A binder for this site has to satisfy two kinds of chemistry at once. The surface mixes aliphatic and aromatic side chains, which favor burial, with charged groups and exposed backbone, which need hydrogen-bond partners if they are to give up water. The target was a GIY-YIG domain-containing protein from unclassified Candidatus Bathyarchaeota, possibly just one domain of it, and the binder was a nanobody of 121 residues.

Target sequence: MSQPQLRMRQTIGGYTFEGPYMTPDLVPQSPAVYAIVCSDQRNYYLLDVGYSADARRAVKRSPRRRCWEANTRGALMYSFLVDGQLDEAGYRALEKEIRGKYPQVPCGQR

Starting nanobody: QVQLVESGGGSVQAGGSLRLSCAASGYTDSIYSIAWFRQAPGKGDERVAVILISSGVTNYADSVKGRFTISQDNAKNTVYLQMNSLKPEDTALYYCASETILGPNEFSNNWGQGTQVTVSS

Here is the predicted structure of the unmutated complex.
Amino acid sequence: MSQPQLRMRQTIGGYTFEGPYMTPDLVPQSPAVYAIVCSDQRNYYLLDVGYSADARRAVKRSPRRRCWEANTRGALMYSFLVDGQLDEAGYRALEKEIRGKYPQVPCGQR
Amino acid sequence: QVQLVESGGGSVQAGGSLRLSCAASGYTDSIYSIAWFRQAPGKGDERVAVILISSGVTNYADSVKGRFTISQDNAKNTVYLQMNSLKPEDTALYYCASETILGPNEFSNNWGQGTQVTVSS
């Protein structure tokens, strides 16, 4: 039995994200929770978690990019979680839940 | 550094049951969560269920709520997926994945190879 496609997924805070991708161009132009990560080629480091109604625009234009660049250990990468059944309040609750699973996410202070 | 091995897949008629196992080995003390995913022919991946190891909190996809149960046996470092009332649309490759939190913002993910479940009508 083949394993058709076990790629471009990661679990962050117990939730499944698509990614990580090296380009923000793959982030959807729709509501999503997004995660900014980097890797030292063994492990991932979570730099930021956010929500936006247009996640691609938010990631590309984020004023927090300076923080991401200051805290990264490699190339910045982008992951996102889309759930069509969530409204804005649901996405915001999800963003908060995911961020809260890590003791110290360096960027995206409220 | 965490390895996951699935077992328990097979063929069953609609309405039947199967129990899948996800056995973890290696540095298992830091595992934060284990989730079951499935990949059906012609469809994208779906997270079916997740369990947070320390708290025991679970969550399920709407498509399997009331039919599937995720559980753990920490003495065996194994997570189970009990699948009841199986339907042909549950046919998929089932695999487990772990998340290990290694530091303040450091984590890793590990995936198993998967076990095939086939439900015939």

All structures and effects on binding described here came from computer prediction, and none from laboratory measurement. Residues are numbered sequentially along each chain, without an antibody numbering scheme. Replacements are always in the binder, and target residues are marked as such.

In the starting model, the binder's CDR3 loop lay against target strands and loops, with CDR1 and the framework adding contacts. A script chose the replacements, making each variant from the current lead, which at first was the starting nanobody.

## Variant 1: S33Q+I101F+F107W

S33 in CDR1 only grazed target T11 and G14. In CDR3, I101 rested on target Y102, while F107 sat among target I12, V37, Y44, L46 and Y102 and shared a backbone hydrogen bond with that Y44. Predicted affinity fell sharply, and no reliable complex emerged. Tryptophan may have been too large for this hydrophobic cluster, but all three side chains grew, so the cause was not isolated.

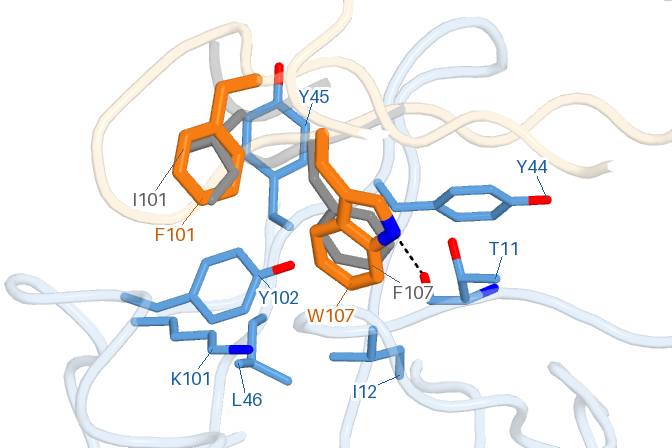
F107W and I101F near target I12, Y44, L46 and Y102, with old side chains in gray, new ones in orange and target residues in blue. Each close-up shows one of several predicted models, with close polar atoms joined by dashes; only those that persist from model to model count as bonds in the text.

## Variant 2: F107N

Here F107 alone changed, trading the ring that met five target residues for a small amide. The replacement was computed to be highly unfavorable, and the model could not place the binder with confidence. Asparagine probably left nonpolar surface uncovered while bringing a polar group into an oily environment.

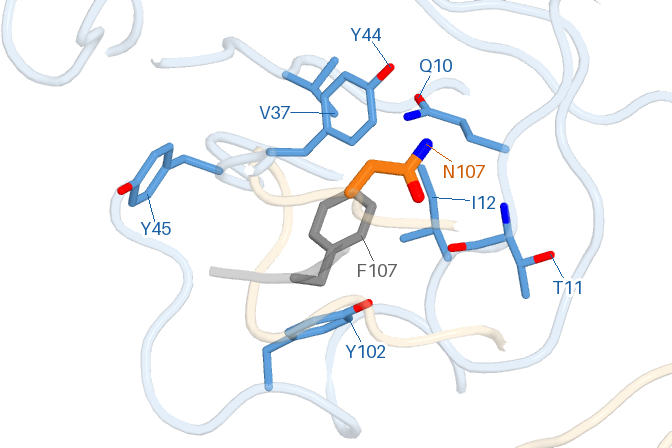
F107N overlaid on the lead's pose, with target I12, V37, Y44 and Y102.

## Variant 3: F107V

Valine offered the same cluster around target I12 and L46 a nonpolar side chain, though a shorter one than F107. By the model, this variant was far less likely to bind, and its placement was uncertain. Hydrophobicity alone was apparently insufficient, since valine lacks the reach and flat face of a phenyl ring.

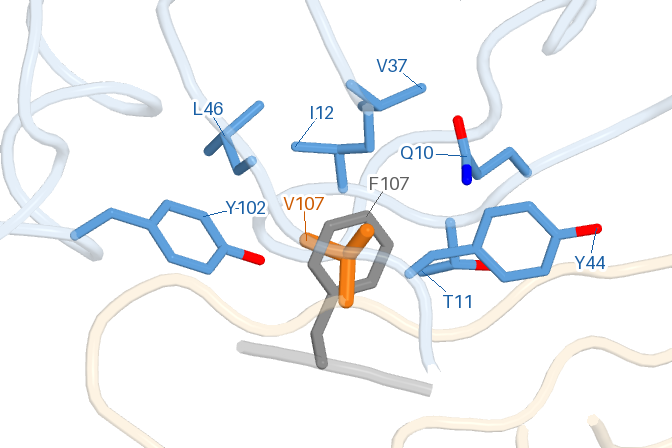
F107V among target I12, V37, Y44, L46 and Y102.

## Variant 4: Y32I+G103Q+F107N

Y32 in CDR1 lay against target G13 and K101 and hydrogen-bonded to the lysine. G103 in CDR3 brushed target P103, and F107 filled the hydrophobic cluster. The set was predicted to be very harmful, with no dependable pose. F107N had done as much alone, so little could be learned about its companions.

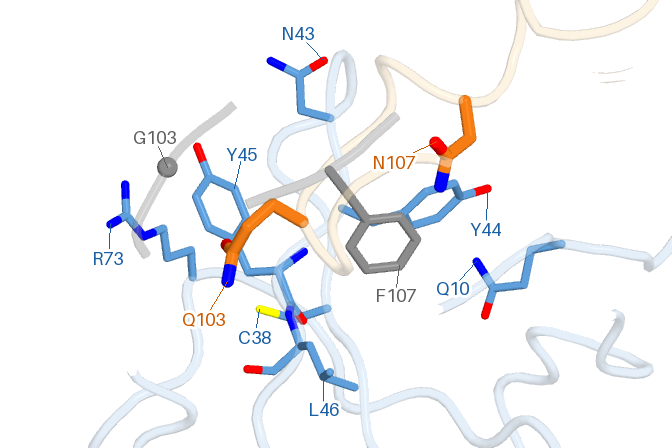
F107N and G103Q overlaid on the lead's pose, with target N43, Y44, Y45 and L46.

## Variant 5: I101R

I101, whose only partner was target Y102, became a long, positively charged arginine. The replacement was predicted to be harmless but no better, and the lead stayed. R101 packed against target K101 and Y102 and hydrogen-bonded to both, reaching the lysine through its backbone. Elsewhere, binder D45 gained a backbone hydrogen bond to target R9, and binder N105 lost contact with target Y45. The new bonds may have been offset by the cost of ordering a flexible cation beside a lysine.

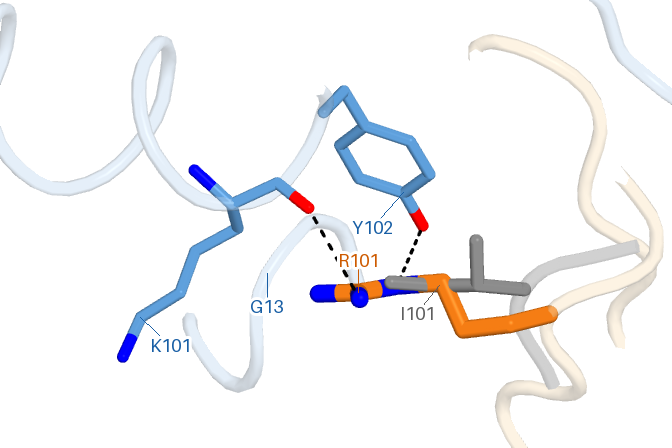
I101R beside target G13, K101 and Y102.

## Variant 6: E99N+P104N+N109Q

All three positions lay in CDR3. E99 touched target T11 and I12 and hydrogen-bonded to target Y102 and the backbone of target G13 and G14. P104 shared a backbone hydrogen bond with target Q104, and N109 met target Q10 and T11, bonding to the threonine's backbone. Predicted affinity dropped steeply, leaving no trustworthy structure. Altered side-chain lengths could have misaligned these bonds, and losing proline could have loosened the loop.

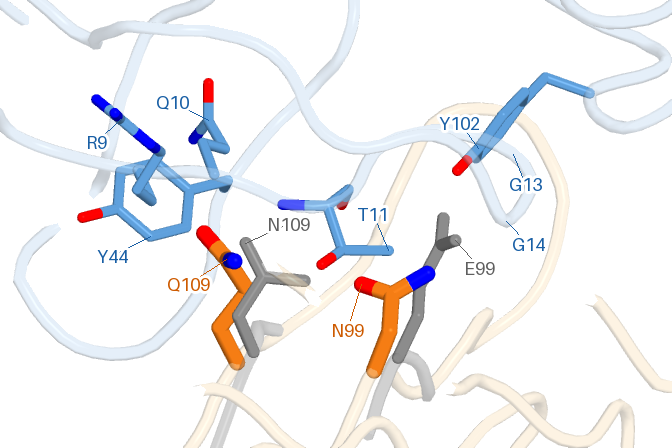
E99N and N109Q near target Q10, T11, G13, G14 and Y102.

## Variant 7: E99W

This single replacement put an indole where E99 had bonded to target G13, G14 and Y102. It was computed to be strongly unfavorable, and no convincing binding mode remained. A carboxylate can accept several hydrogen bonds at once, as from the backbone NH groups of a glycine turn. Tryptophan cannot do this, and its bulk probably added to the problem.

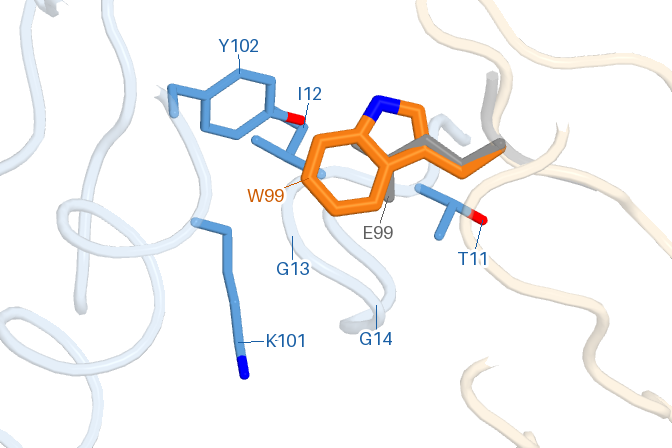
E99W overlaid on the lead's pose, with target I12, G13, G14 and Y102.

## Variant 8: Y32G+E99T+G103V

Y32 and E99 both engaged the target turn around G13, whereas G103 hardly reached target P103. With all three replaced, the binder was much less likely to bind, by the model, and had no well-defined position. Stripping away a ring and a carboxylate plausibly left that turn without partners, although valine may also have strained CDR3.

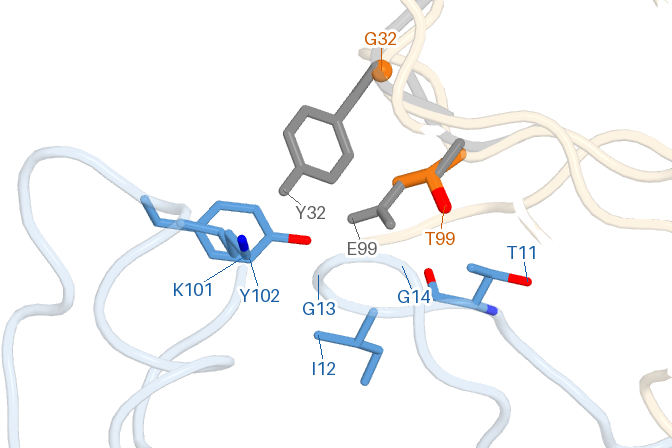
E99T and Y32G overlaid on the lead's pose, with target G13, G14, K101 and Y102.

## Variant 9: S33A+P104Y+N105G

S33 lightly touched target T11 and G14, and P104 bonded to the backbone of target Q104. N105 in CDR3 lay against target Y45, L46 and P106 and hydrogen-bonded to the leucine's backbone. A large fall in predicted affinity followed, with no credible pose. Removing proline and adding glycine next door may have made the loop too flexible to hold its backbone pairing.

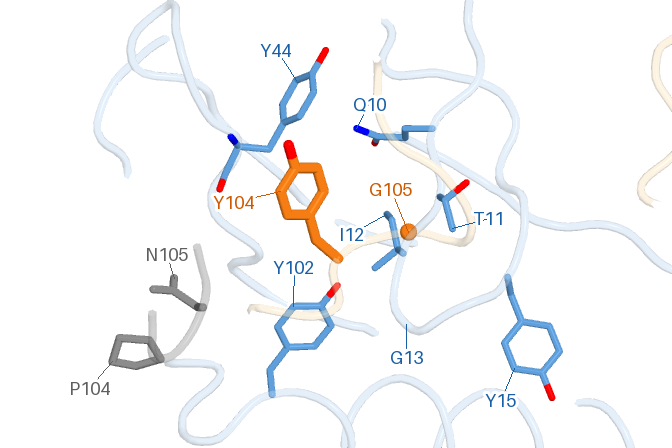
N105G and P104Y overlaid on the lead's pose, with target I12, Y44 and Y102.

## Variant 10: N105G+E106M+F107L

These consecutive residues followed a target strand, with N105 and F107 bonding to the backbone of target L46 and Y44. Between them, E106 packed against and hydrogen-bonded to target N43 and Y45, despite the like charge of target D40 nearby. The combination was predicted to be severely harmful, and docking became unreliable. Any relief of charge repulsion was presumably outweighed by lost polar contacts, the lost ring, or both.

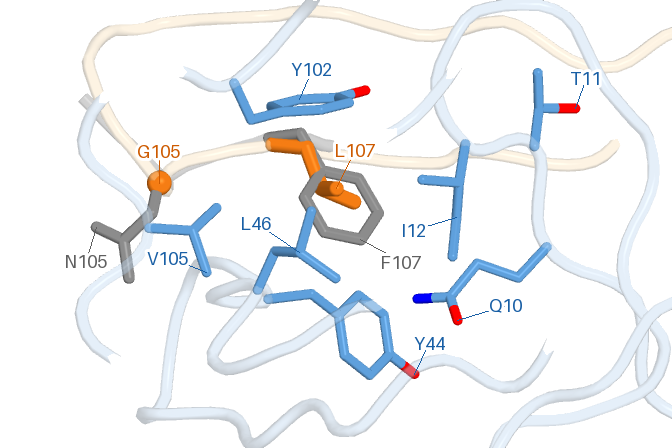
F107L and N105G near target I12, Y44, L46 and Y102.

## Variant 11: Y32K+L102W+S108T

Y32 covered target G13 and K101, while in CDR3 L102 leaned on target N43 and S108 skimmed it. Predicted affinity fell, though less drastically than in the preceding variant. K32 held no stable contact, W102 only grazed target N43, and T108 now packed against that asparagine. Binder R47 and F107 gained contacts with target T16 and Y45, respectively. Repulsion between K32 and target K101 was a plausible cause, but the weaker packing at binder position 102 could also have mattered.

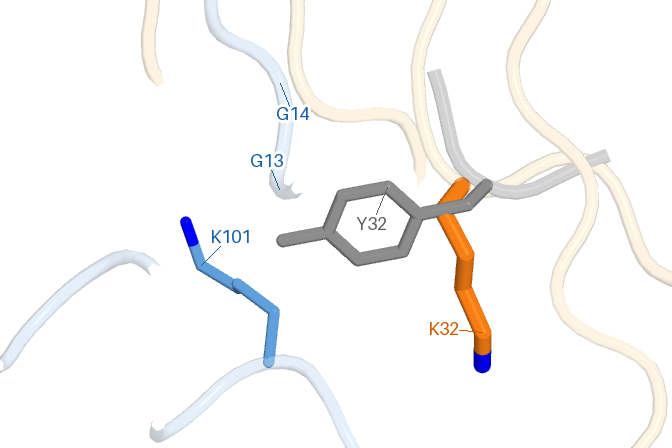
Y32K with target G13, G14 and K101.

## Variant 12: Y32D+E99D+I101V

Each side chain shrank: Y32 beside target K101, E99 at the target's glycine turn, and I101 on target Y102. The model judged this variant far less likely to bind and settled on no firm pose. Aspartate kept the charge of E99 but may have been too short to reach its partners, an idea the accompanying replacements left untested.

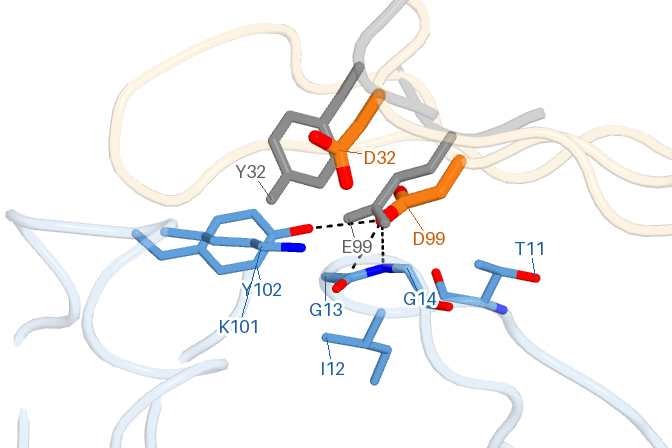
E99D and Y32D near target G13, G14, K101 and Y102.

## Variant 13: F107H

Histidine kept an aromatic ring where F107 had contacted target I12, V37, Y44, L46 and Y102. The replacement proved very unfavorable in the computation, giving no reliable arrangement of the chains. Imidazole is smaller and more polar than phenyl. Together with the asparagine and valine results, this suggested that the cluster needed both size and nonpolar character.

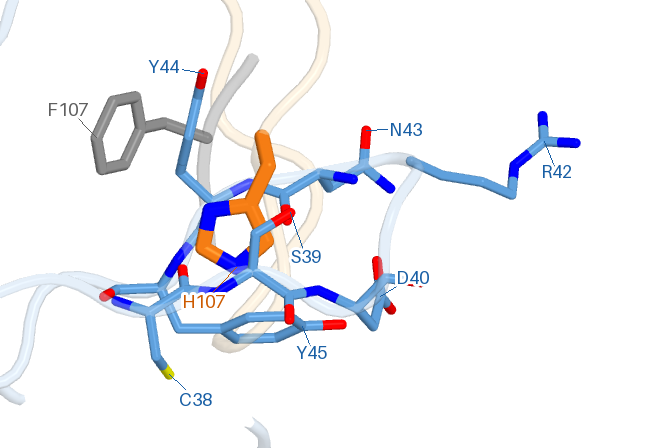
F107H overlaid on the lead's pose, with target D40, N43, Y44 and Y45.

## Variant 14: Y32R+L52F+N105W

Y32 had bonded to target K101, L52 in CDR2 had just reached the same lysine, and N105 had bonded to the backbone of target L46. Predicted affinity plunged, and the complex could not be modelled confidently. Arginine might have repelled the lysine, or tryptophan might have disrupted the pairing with the strand.

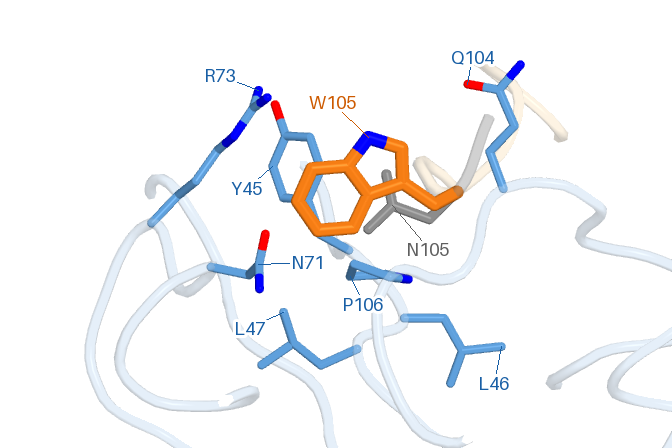
N105W near target Y45, L46, Q104 and P106.

## Variant 15: N109H

N109 touched target Q10 and T11 and hydrogen-bonded to the backbone of the latter. Replacing it with histidine was predicted to be harmful. H109 still met target Q10 and now reached target Y44, but lost both the packing and the bond with target T11. Binder F107 also picked up target Y45. The added packing apparently did not repay the loss of a well-placed amide.

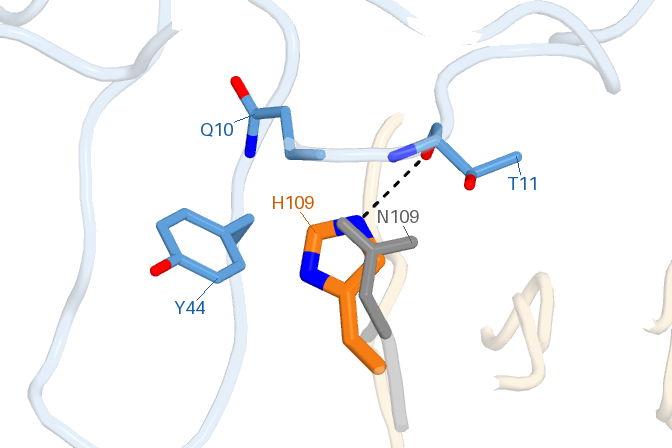
N109H with target Q10, T11 and Y44.

## Variant 16: I101Q

I101, lying on target Y102, was exchanged for neutral, polar glutamine. Predicted affinity rose, and this variant became the current lead. Q101 kept the contact with the tyrosine, while binder N105 lost its contact with target Y45, so the contacts did not explain the gain. Glutamine may suit a partly exposed position better than isoleucine, without the charge that arginine brought near target K101.

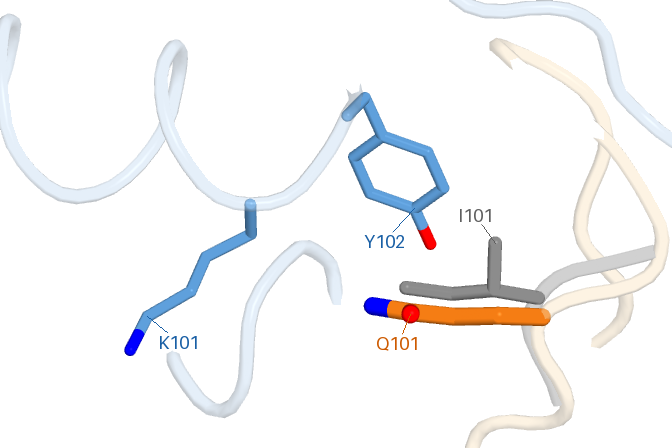
I101Q beside target K101 and Y102.

## Variant 17: N105T+F107M+N109Y

In the lead carrying Q101, N105 bonded to the backbone of target L46 and N109 to that of target T11. F107 occupied its cluster and also touched target Q10. The trio was computed to be deeply unfavorable and yielded no secure pose. Flexible methionine may have been a poor substitute for the ring, but two backbone-binding amides disappeared along with it.

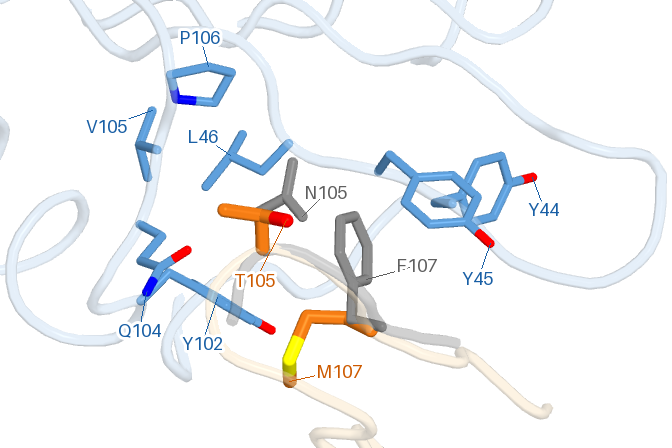
F107M and N105T overlaid on the lead's pose, with target Y44, Y45, L46 and Y102.

## Variant 18: S30R+Y32L+S54R

S30 in CDR1 and S54 in CDR2 had no lasting target contacts, whereas Y32 packed against target G13 and K101 and bonded to the lysine. The set was predicted to be helpful and, with Q101 retained, became the current lead. L32 preserved the packing without the hydrogen bond, and neither arginine engaged the target steadily. Binder N105 gained contact with target P106, while binder R47 lost its bond to the backbone of target G14. The tyrosine hydroxyl thus seemed dispensable, but the gain could not be assigned to any one replacement.

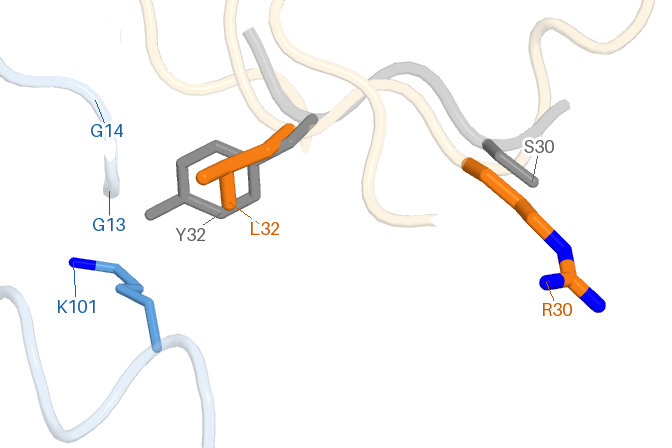
Y32L and S30R, shown with target G13, G14 and K101.

## Variant 19: G103M

G103, which in this lead only brushed target Y102, was given a methionine side chain. By the model, binding became far less likely. M103 found no steady partner, and contacts shifted around it. Binder L32 left target G13 and gained target Y102, while binder P104 and N105 gained packing on target P103 and Q104, respectively. Binder N105 lost a bond to the backbone of target L46, and binder D45 lost its packing on target R9. Glycine probably allowed a loop shape that larger residues disfavor, consistent with the earlier variants containing G103Q or G103V.

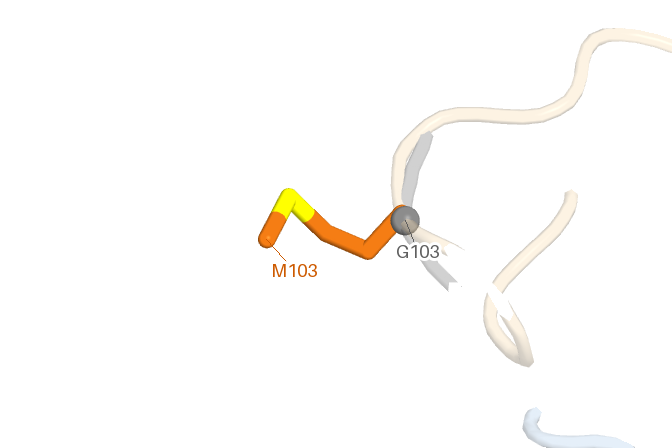
G103M, with no target residue near enough to be drawn.

## What the predictions favor

The best design overall was variant 18, which carried S30R+Y32L+S54R+I101Q. Its predicted binding was far better than that of the starting nanobody, although its interface was modelled with only moderate confidence.

Final nanobody: QVQLVESGGGSVQAGGSLRLSCAASGYTDRILSIAWFRQAPGKGDERVAVILIRSGVTNYADSVKGRFTISQDNAKNTVYLQMNSLKPEDTALYYCASETQLGPNEFSNNWGQGTQVTVSS

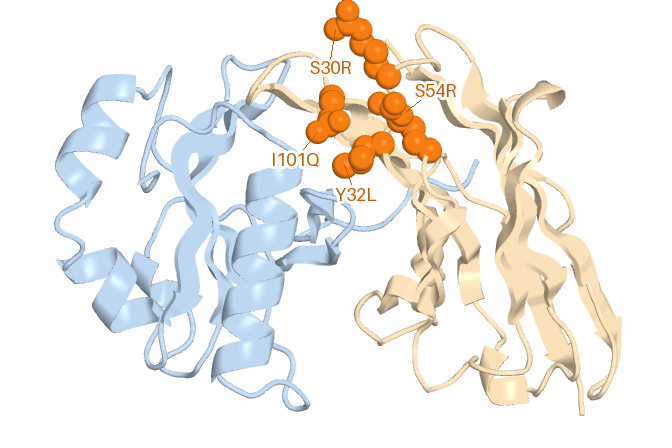
The whole final complex, with the target in pale blue, the binder in pale orange and side chains that differ from the start as orange spheres.

The predictions favored keeping the core of CDR3 intact. Binder position 107 called for phenylalanine against target I12, V37, Y44, L46 and Y102. Position 99 did best with glutamate, which bonded to the target's glycine turn and Y102. Asparagine at 109 supplied a bond to the backbone of target T11, and glycine at 103 seemed to preserve the loop's shape. Binder P104, N105 and E106 also looked worth keeping, though they were only replaced in combinations. In the framework, the salt bridge from binder D45 to target R9 was present in both the starting and final models but was never tested.

Room for change lay at the edge of this core. Neutral glutamine was preferred at binder position 101, where in the final model it packed on target Y102 and bonded to the backbone of target K101. Leucine at position 32 was compatible with covering target G13 and K101, while the arginines at 30 and 54 had no demonstrated role. The models argued against smaller or polar residues at 107, bulk at 99 or 103, trading backbone hydrogen bonds for extra packing and, more tentatively, a charged residue at 32.